User: What surface does this antibody Fv cover on its target, a winged helix-turn-helix domain-containing protein from Pseudomonadota?

Target: MHHPKSTHSEAQRQRILEALRHRPQTSYDLRRLGCYQAPARVKELRDRLGYVITTDRITLVDRDGYTHPRAALYTLVSEPDGQRPQ

Starting design: VH: QVQLQQSGPGLVKPSQTLSLTCGISGDSVSSSFFFWNWLRQSPSRGLEWLGRTLNYEGGSNDYAVSMKSRITINPDTSRNQFSLQLNSVTPEDTAVYYCARRGLWLLKKPGDPGLVWGRGTLVTVSS VL: QSVLTQPPSASGTPGQRVTISCSGSSSNIEDGYLNWYQQVPGKPPKLLIYYNNLRPSGVSDRFSGSKSGTSASLAISGLQSEDEADYYCEAEDTSTSVTVFGGGTKLTVL

Folding the sequences together gives this model.
């Protein structure tokens, strides 16, 4: 039995969670980890799965010197009961 | 424990630059885990957020839209402080000015939002 | 000029439950985070509630926060005389990265 689209999204959510457990992450940081639809995955974690994740909008200057106003910075504040992250 | 200590003149003449400094003890202004903010409070305008600095991927400042043309916030790692400069002040800039730290590293300190306020500095803009 | 709307005053008697409202828009209260502060004269604001409904350590569970749509509420149960203070809501506007505040509510304990 395989889970095409839901399995892909679940893998990205876990990757995002692992990253956020270590430090705050910009959407740029998450794209470098292969999470190209981070806003959608964070919304799922927040709305469906009970994670408390704050989003701050920051001005981010990338390595090429381009300015990205209102870039998302995600911070994991709390996890739902029964979750044991590694 | 983290403490914020504000300093600067309490009286500024119109058209001059208001300059305040917020010293930090128990933490570092260069940490990637905090926003370093300036705010103010007056009877006529209430609480207003002025702007912030963040040492994340090279440090980026964000300012309130109404303040962008007049405001500068600068971290100073050698003195472990951050400053506010507000140019071309008028009497409507009279307020109690606060610096504040807001935490981004919340998971490892449950129940601690990482928020610390300075004690406030009354600045009067008057001839 | 406050962006978030709060009633200018509220009152209650000891032991009562009091709520203080905060009205905003889709880009701040609905989409962003919401904090509540208590302020006594001469002191900086003290955080009571962060991220809508979380309490910092040391804040009594008599204080609770909630939001629905573009409105939020701070509830204070078991009202005590030391709850007499000004209360402010704060939200980040997710479209501009600007932090906005309510005008404040003066709570009187009768």
């Amino acid at each position: 039995m395989h889970h095409p689209k839901s399995t892909h999204s679940e893998a990205q959510r876990q990757r995002i969670l692992e990253a956020l457990r270590h430090r705050p992450q910009t959407s740029y940081d998450l794209r470098r980890l292969g999470c190209y639809q981070a806003p959608a995955r964070v919304k799922e974690l927040r709305d469906r799965l009970g994670y408390v994740i704050t989003t701050d909008r920051i001005t981010l200057v990338d390595r090429d010197g381009y300015t990205h106003p209102r870039a998302a910075l995600y911070t994991l504040v709390s996890e739902p009961d029964g979750q044991r992250p590694q | 424990q983290v403490q914020l200590q504000q300093s600067g003149p309490g009286l500024v003449k119109p058209s001059q630059t208001l300059s305040l400094t917020c010293g930090i003890s128990g933490d570092s202004v260069s940490s990637s885990f905090f926003f370093w903010n300036w705010l103010r409070q007056s009877p006529s305008r209430g609480l207003e957020w002025l702007g912030r600095t963040l040492n994340y991927e090279g440090g980026s400042n964000d300012y309130a839209v109404s303040m962008k043309s007049r405001i500068t916030i600068n971290p100073d790692t050698s003195r472990n402080q951050f400053s506010l400069q507000l140019n071309s002040v008028t009497p409507e800039d009279t307020a109690v000015y606060y610096c504040a730290r807001r935490g981004l590293w919340l998971l490892k300190k449950p129940g601690d939002p990482g928020l610390v306020w300075g004690r406030g500095t009354l600045v009067t803009v008057s001839s | 000029q406050s962006v978030l709307t709060q009633p200018p005053s509220a009152s209650g008697t000891p032991g009562q439950r009091v709520t203080i409202s905060c009205s905003g828009s889709s880009s701040n209260i609905e989409d962003g985070y919401l904090n509540w502060y208590q302020q006594v004269p001469g002191k900086p604001p003290k955080l009571l509630i962060y991220y809508n409904n979380l309490r910092p350590s040391g804040v009594s569970d008599r204080f609770s926060g909630s939001k629905s749509g573009t409105s939020a509420s701070l509830a204070i149960s078991g009202l005590q005389s030391e709850d007499e203070a000004d209360y402010y809501c704060e939200a980040e506007d997710t479209s501009t990265s600007v932090t906005v505040f309510g005008g404040g509510t003066k709570l009187t304990v009768l």

Model: Mainly the strands around V52 to T59 and L73 to V77, plus nearby helix and loop residues. Binder residues carry HC (heavy chain) or LC (light chain), unprefixed residues are the target's, and numbering is sequential along each chain. All structures and binding effects are computed, not measured.

User: HC R52 and LC S95 hydrogen-bond to R57 and R70 respectively, HC S60 touches T59, and HC K108 grazes R21. How would binding shift with HC R52N + HC S60E + HC K108R + LC S95E?

Model: It would likely weaken greatly. No reliable pose emerges, so the cause is unclear.

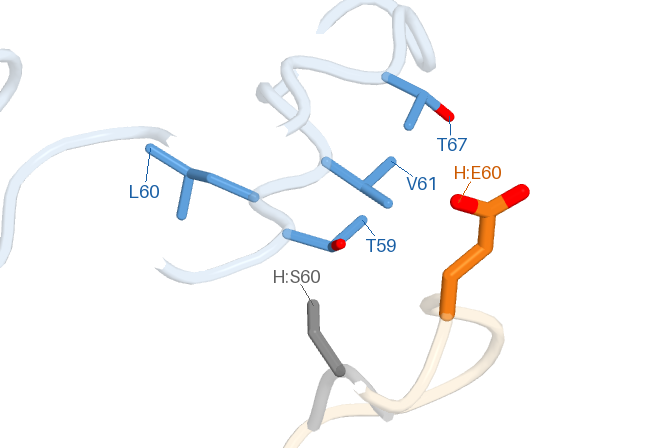
HC S60E is overlaid on the earlier pose near T59 and V61, with the old side chain gray, the new orange and target residues blue. In every panel, a dashed line is a polar contact in that particular model; only those that persist from model to model count as bonds in the text.

User: HC R102 salt-bridges D56, HC L107 contacts R21, L76 and S78, and LC E92 bonds to R57's backbone near D56. Where does HC R102Q + HC L107G + LC E92W stand against the incumbent, the best design so far?

Model: Far behind, as predicted without a dependable pose. Losing both a salt bridge and leucine packing may contribute.

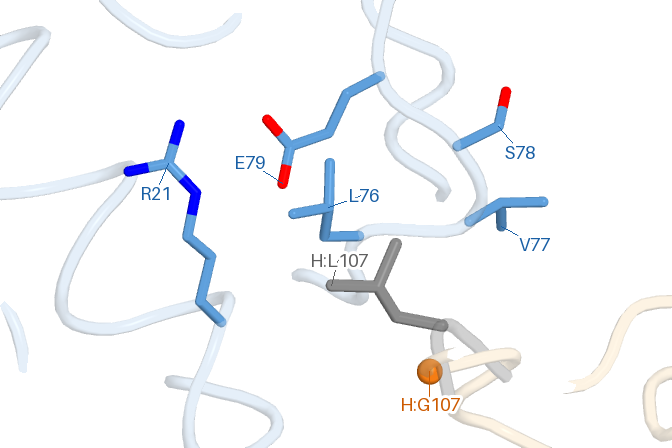
HC L107G appears beside R21, L76 and S78.

User: HC L104 touches L73, HC L106 touches V77, and LC Y51 contacts V52 through T54. Is binding preserved with HC L104V + HC L106Y + LC Y51H?

Model: No, predicted binding drops sharply. The placement is uncertain, and no single change can be blamed.

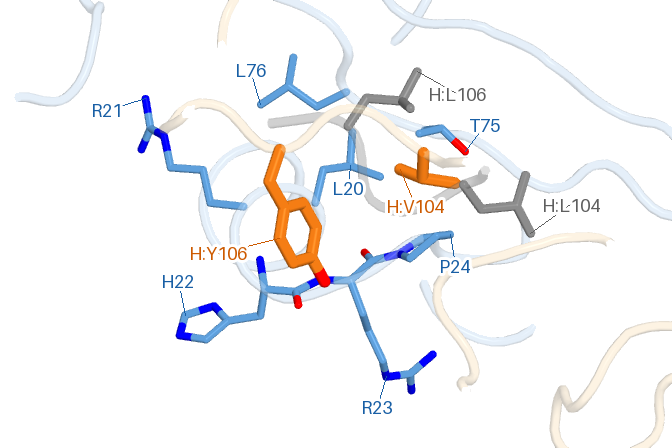
HC L104V + HC L106Y appears near R21, P24 and T75.

User: HC E57 sits near like-charged D29, LC T94 grazes R57, and LC S95's backbone bonds to R70. Can HC E57S + LC T94W + LC S95Q out-bind the incumbent?

Model: No, it is predicted to fall far short. Removing a likely repulsion does not rescue this combination, whose pose is unresolved.

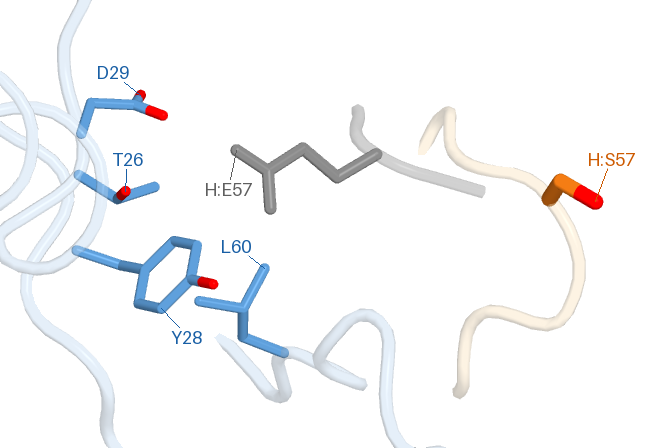
HC E57S is overlaid on the earlier pose near Y28 and D29.

User: HC L104 rests against L73, and LC T94 skims R57. Does HC L104N + LC T94Y improve binding?

Model: No, it is a large computed regression, with no trustworthy structure to explain it.

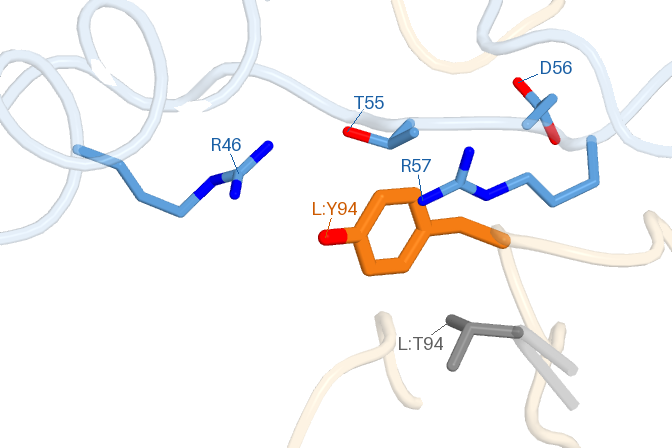
LC T94Y is overlaid on the earlier pose near D56 and R57.

User: HC L54 touches I58, HC Y56 hydrogen-bonds to R23, P24 and D29, and LC Y33 grazes D56. Would HC L54F + HC Y56R + LC Y33L help or hurt?

Model: It is predicted to help, and becomes the incumbent. HC F54 spans I58 and L73, and LC L33 meets T54. HC R56 keeps the P24 backbone bond and salt-bridges D29, though near positive R23, while HC E57 gains a bridge to R32. Broader hydrophobic coverage and charge pairing plausibly contribute.

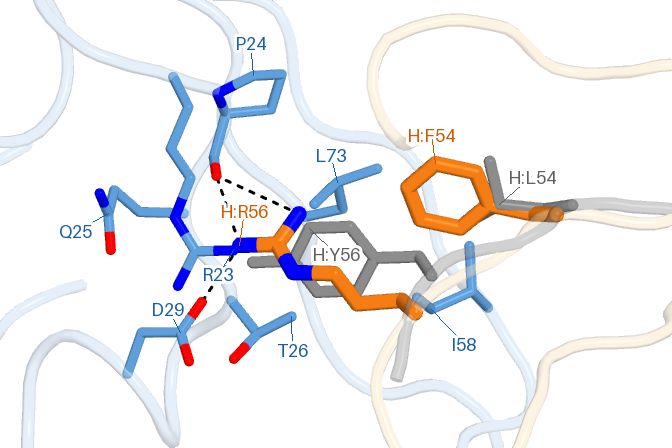
HC Y56R + HC L54F appears with D29, I58 and L73.

User: HC S60 now bonds to T59's backbone, HC L106 touches V77, and LC S95 grazes R70. How would binding shift with HC S60L + HC L106N + LC S95W?

Model: It would probably weaken severely. Without a settled pose, the reason stays open.

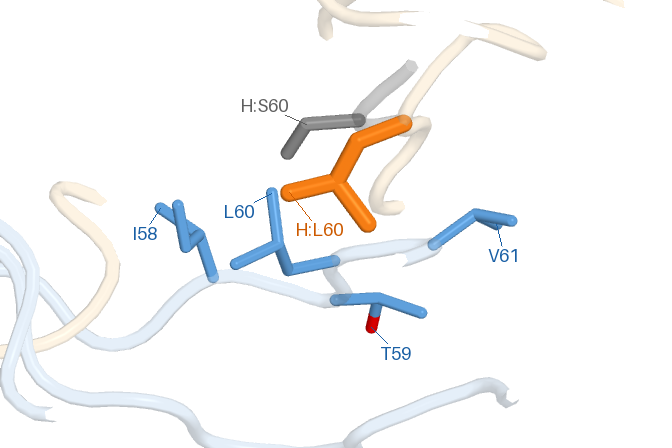
HC S60L is overlaid on the earlier pose near T59 and L60.

User: HC L104's backbone bonds to T75, and LC L33 touches T54. Where does HC L104S + LC L33W stand?

Model: Far behind the incumbent in predicted binding. Tryptophan might crowd T54, but the geometry is too uncertain to tell.

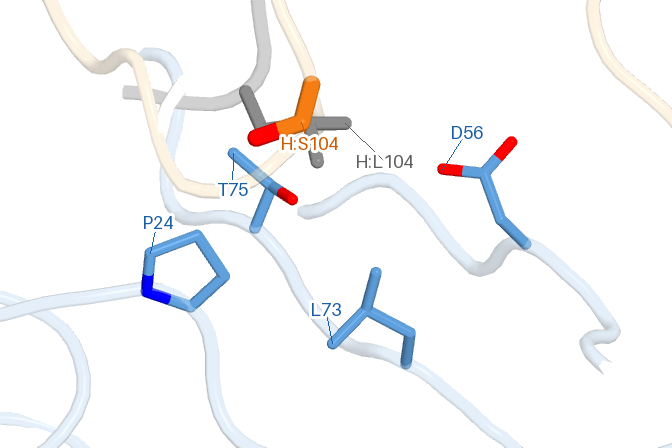
HC L104S is overlaid on the earlier pose near L73 and T75.

User: LC L33 rests against T54, and LC E92 lies near like-charged D56. Is binding preserved with LC L33E + LC E92Q?

Model: Preserved and improved, by prediction, so both changes carry forward. LC E33 keeps the T54 contact and bonds to T55's backbone. LC Q92 lies against D56 and bonds to R57's backbone. The neutral amide probably eases repulsion, though this trial cannot divide the credit.

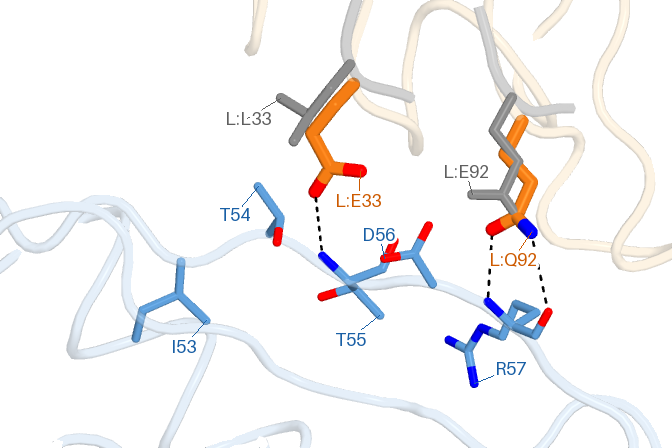
LC E92Q + LC L33E appears along T54 to R57.

User: HC R56 bridges D29 and contacts R23, P24 and L60, while LC S97 touches R57. Can HC R56Y + LC S97A out-bind the incumbent?

Model: No, its modelled binding falls short. LC A97 still touches R57, and HC Y56 hydrogen-bonds to T26 and D29. The salt bridge disappears, as do neighbouring bonds to the V61 and R63 backbone, suggesting that arginine helps seat this loop.

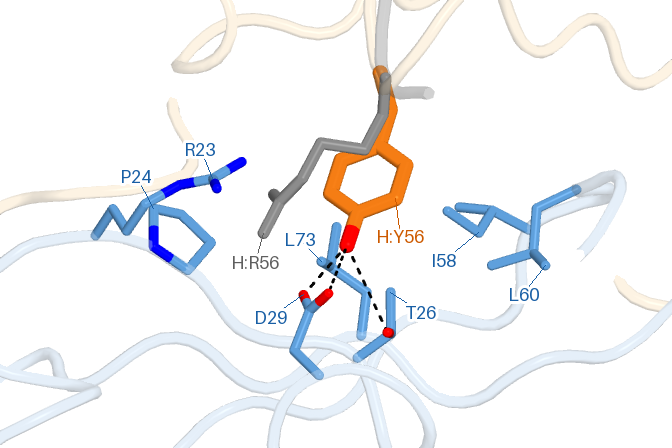
HC R56Y appears with T26, D29 and L60.

User: HC L106 touches V77, and HC L107 covers R21 and L76 through S78. Does HC L106Y + HC L107G improve binding?

Model: No, predicted binding is about level, and the incumbent stays. HC Y106 covers R21, L76 and V77 and bonds to E79, perhaps offsetting the contacts HC G107 gives up.

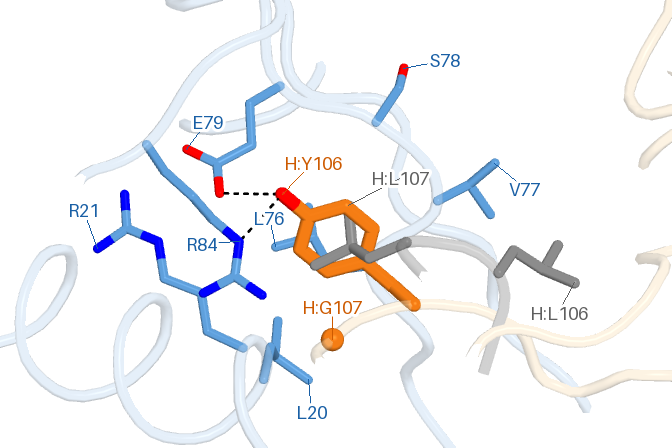
HC L106Y + HC L107G appears with R21, V77 and E79.

User: HC S60 bonds to T59, HC N61 grazes it, HC L104 touches L73, and HC L107 covers the patch around L76. Would HC S60Y + HC N61E + HC L104K + HC L107G help or hurt?

Model: It is expected to hurt badly. No credible pose is available to separate these changes.

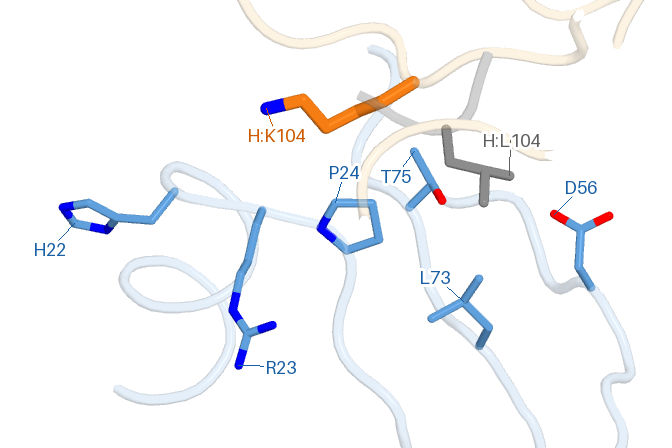
HC L104K appears near D56, L73 and T75.

User: HC G58 pairs backbones with V61, HC R102 bridges D56, HC L104 touches L73, and HC L106 touches V77. How would binding shift with HC G58N + HC R102I + HC L104K + HC L106Y?

Model: It would probably strengthen, making this the incumbent. HC N58 keeps the V61 pairing and adds bonds to the D62 and R63 backbone. HC K104 meets T54, and HC K108 gains L76 and V77, while HC I102 and HC Y106 make no lasting contact. Extended hydrogen bonding may outweigh the lost salt bridge, but no change is isolated.

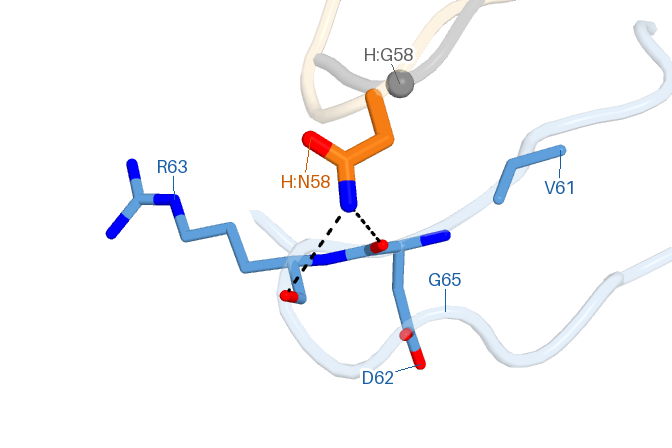
HC G58N appears beside V61, D62 and R63.

User: HC G59 pairs backbones with V61, HC N61 grazes T59, LC E33 bridges R46 and bonds to T55, and LC Y51 touches T54. Where does HC G59Q + HC N61R + LC E33R + LC Y51F stand?

Model: Far behind the incumbent, by prediction. HC Q59 only brushes V61, HC R61 still grazes T59, LC R33 bridges D56 instead, and LC F51 contacts V52 and T54. Losing backbone bonds and the R46 pairing likely costs more than the new contacts repay.

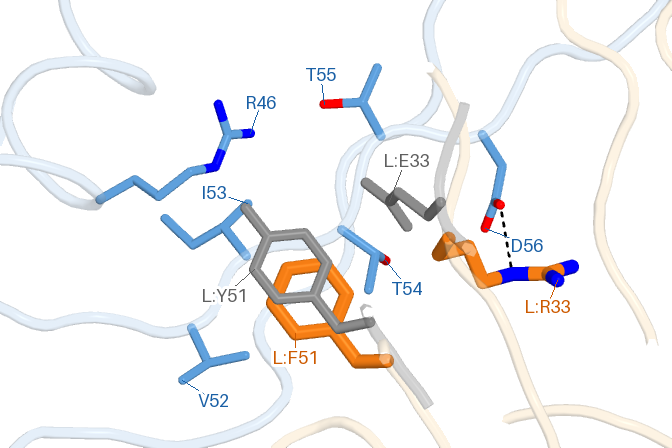
LC Y51F + LC E33R appears with R46, T54 and D56.

User: HC L107 and LC Y50 touch V77, LC L54 touches V52, and LC S97 touches R57. Is binding preserved with HC L107F + LC Y50W + LC L54E + LC S97E?

Model: No, computed binding is greatly reduced. Crowding at V77 or charge against nonpolar V52 could matter, though the pose is indeterminate.

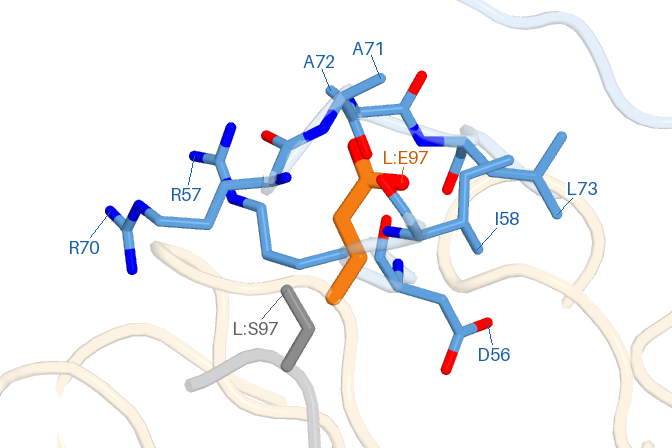
LC S97E is overlaid on the earlier pose near R57 and R70.

User: HC S60 bonds to T59's backbone and touches L60, while LC Y50 touches V77. Can HC S60A + LC Y50F out-bind the incumbent?

Model: No, it is predicted to fall short. HC A60 pairs backbones with T59, and LC F50 contacts T54 and V77, but HC R56 loses its packing against R23 and L60. Either missing hydroxyl could be responsible.

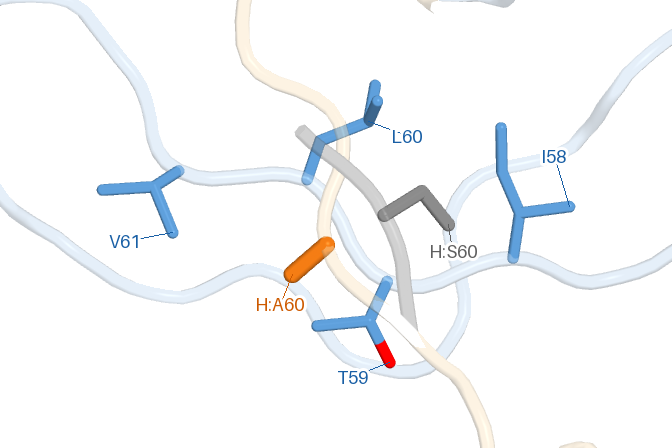
HC S60A appears beside T59 and L60.

User: Which design is best overall?

Model: The incumbent, predicted to bind far better than the start, with a confidently modelled interface. It carries HC L54F + HC Y56R + HC G58N + HC R102I + HC L104K + HC L106Y + LC Y33E + LC E92Q.

Final design: VH: QVQLQQSGPGLVKPSQTLSLTCGISGDSVSSSFFFWNWLRQSPSRGLEWLGRTFNRENGSNDYAVSMKSRITINPDTSRNQFSLQLNSVTPEDTAVYYCARIGKWYLKKPGDPGLVWGRGTLVTVSS VL: QSVLTQPPSASGTPGQRVTISCSGSSSNIEDGELNWYQQVPGKPPKLLIYYNNLRPSGVSDRFSGSKSGTSASLAISGLQSEDEADYYCEAQDTSTSVTVFGGGTKLTVL

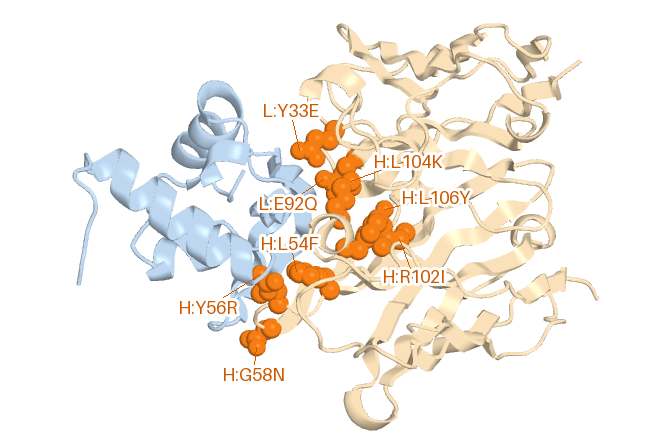
The whole complex shows the target pale blue, the binder pale orange and side chains differing from the start as orange spheres.

User: What does this target want from a binder?

Model: The predictions favor hydrogen bonds along the target's backbone from T55 to R63. These come from amides at HC N58 and LC Q92, small residues at HC G59 and HC S60, and the longer HC R52 and LC E33. They also favor complementary charges: HC R56 against D29, HC E57 against R32 and R63, and LC E33 against R46. Aromatic HC F35 and HC F54 cover nonpolar I58 and L73, while HC L107 and LC Y50 cover V77. The salt bridge to D56 appears dispensable.

They disfavor combinations that enlarge HC G59, replace HC S60, put bulky aromatics at LC T94 or LC S95, or leave an acid beside D56. Because every trial combines changes, each preference remains an inference.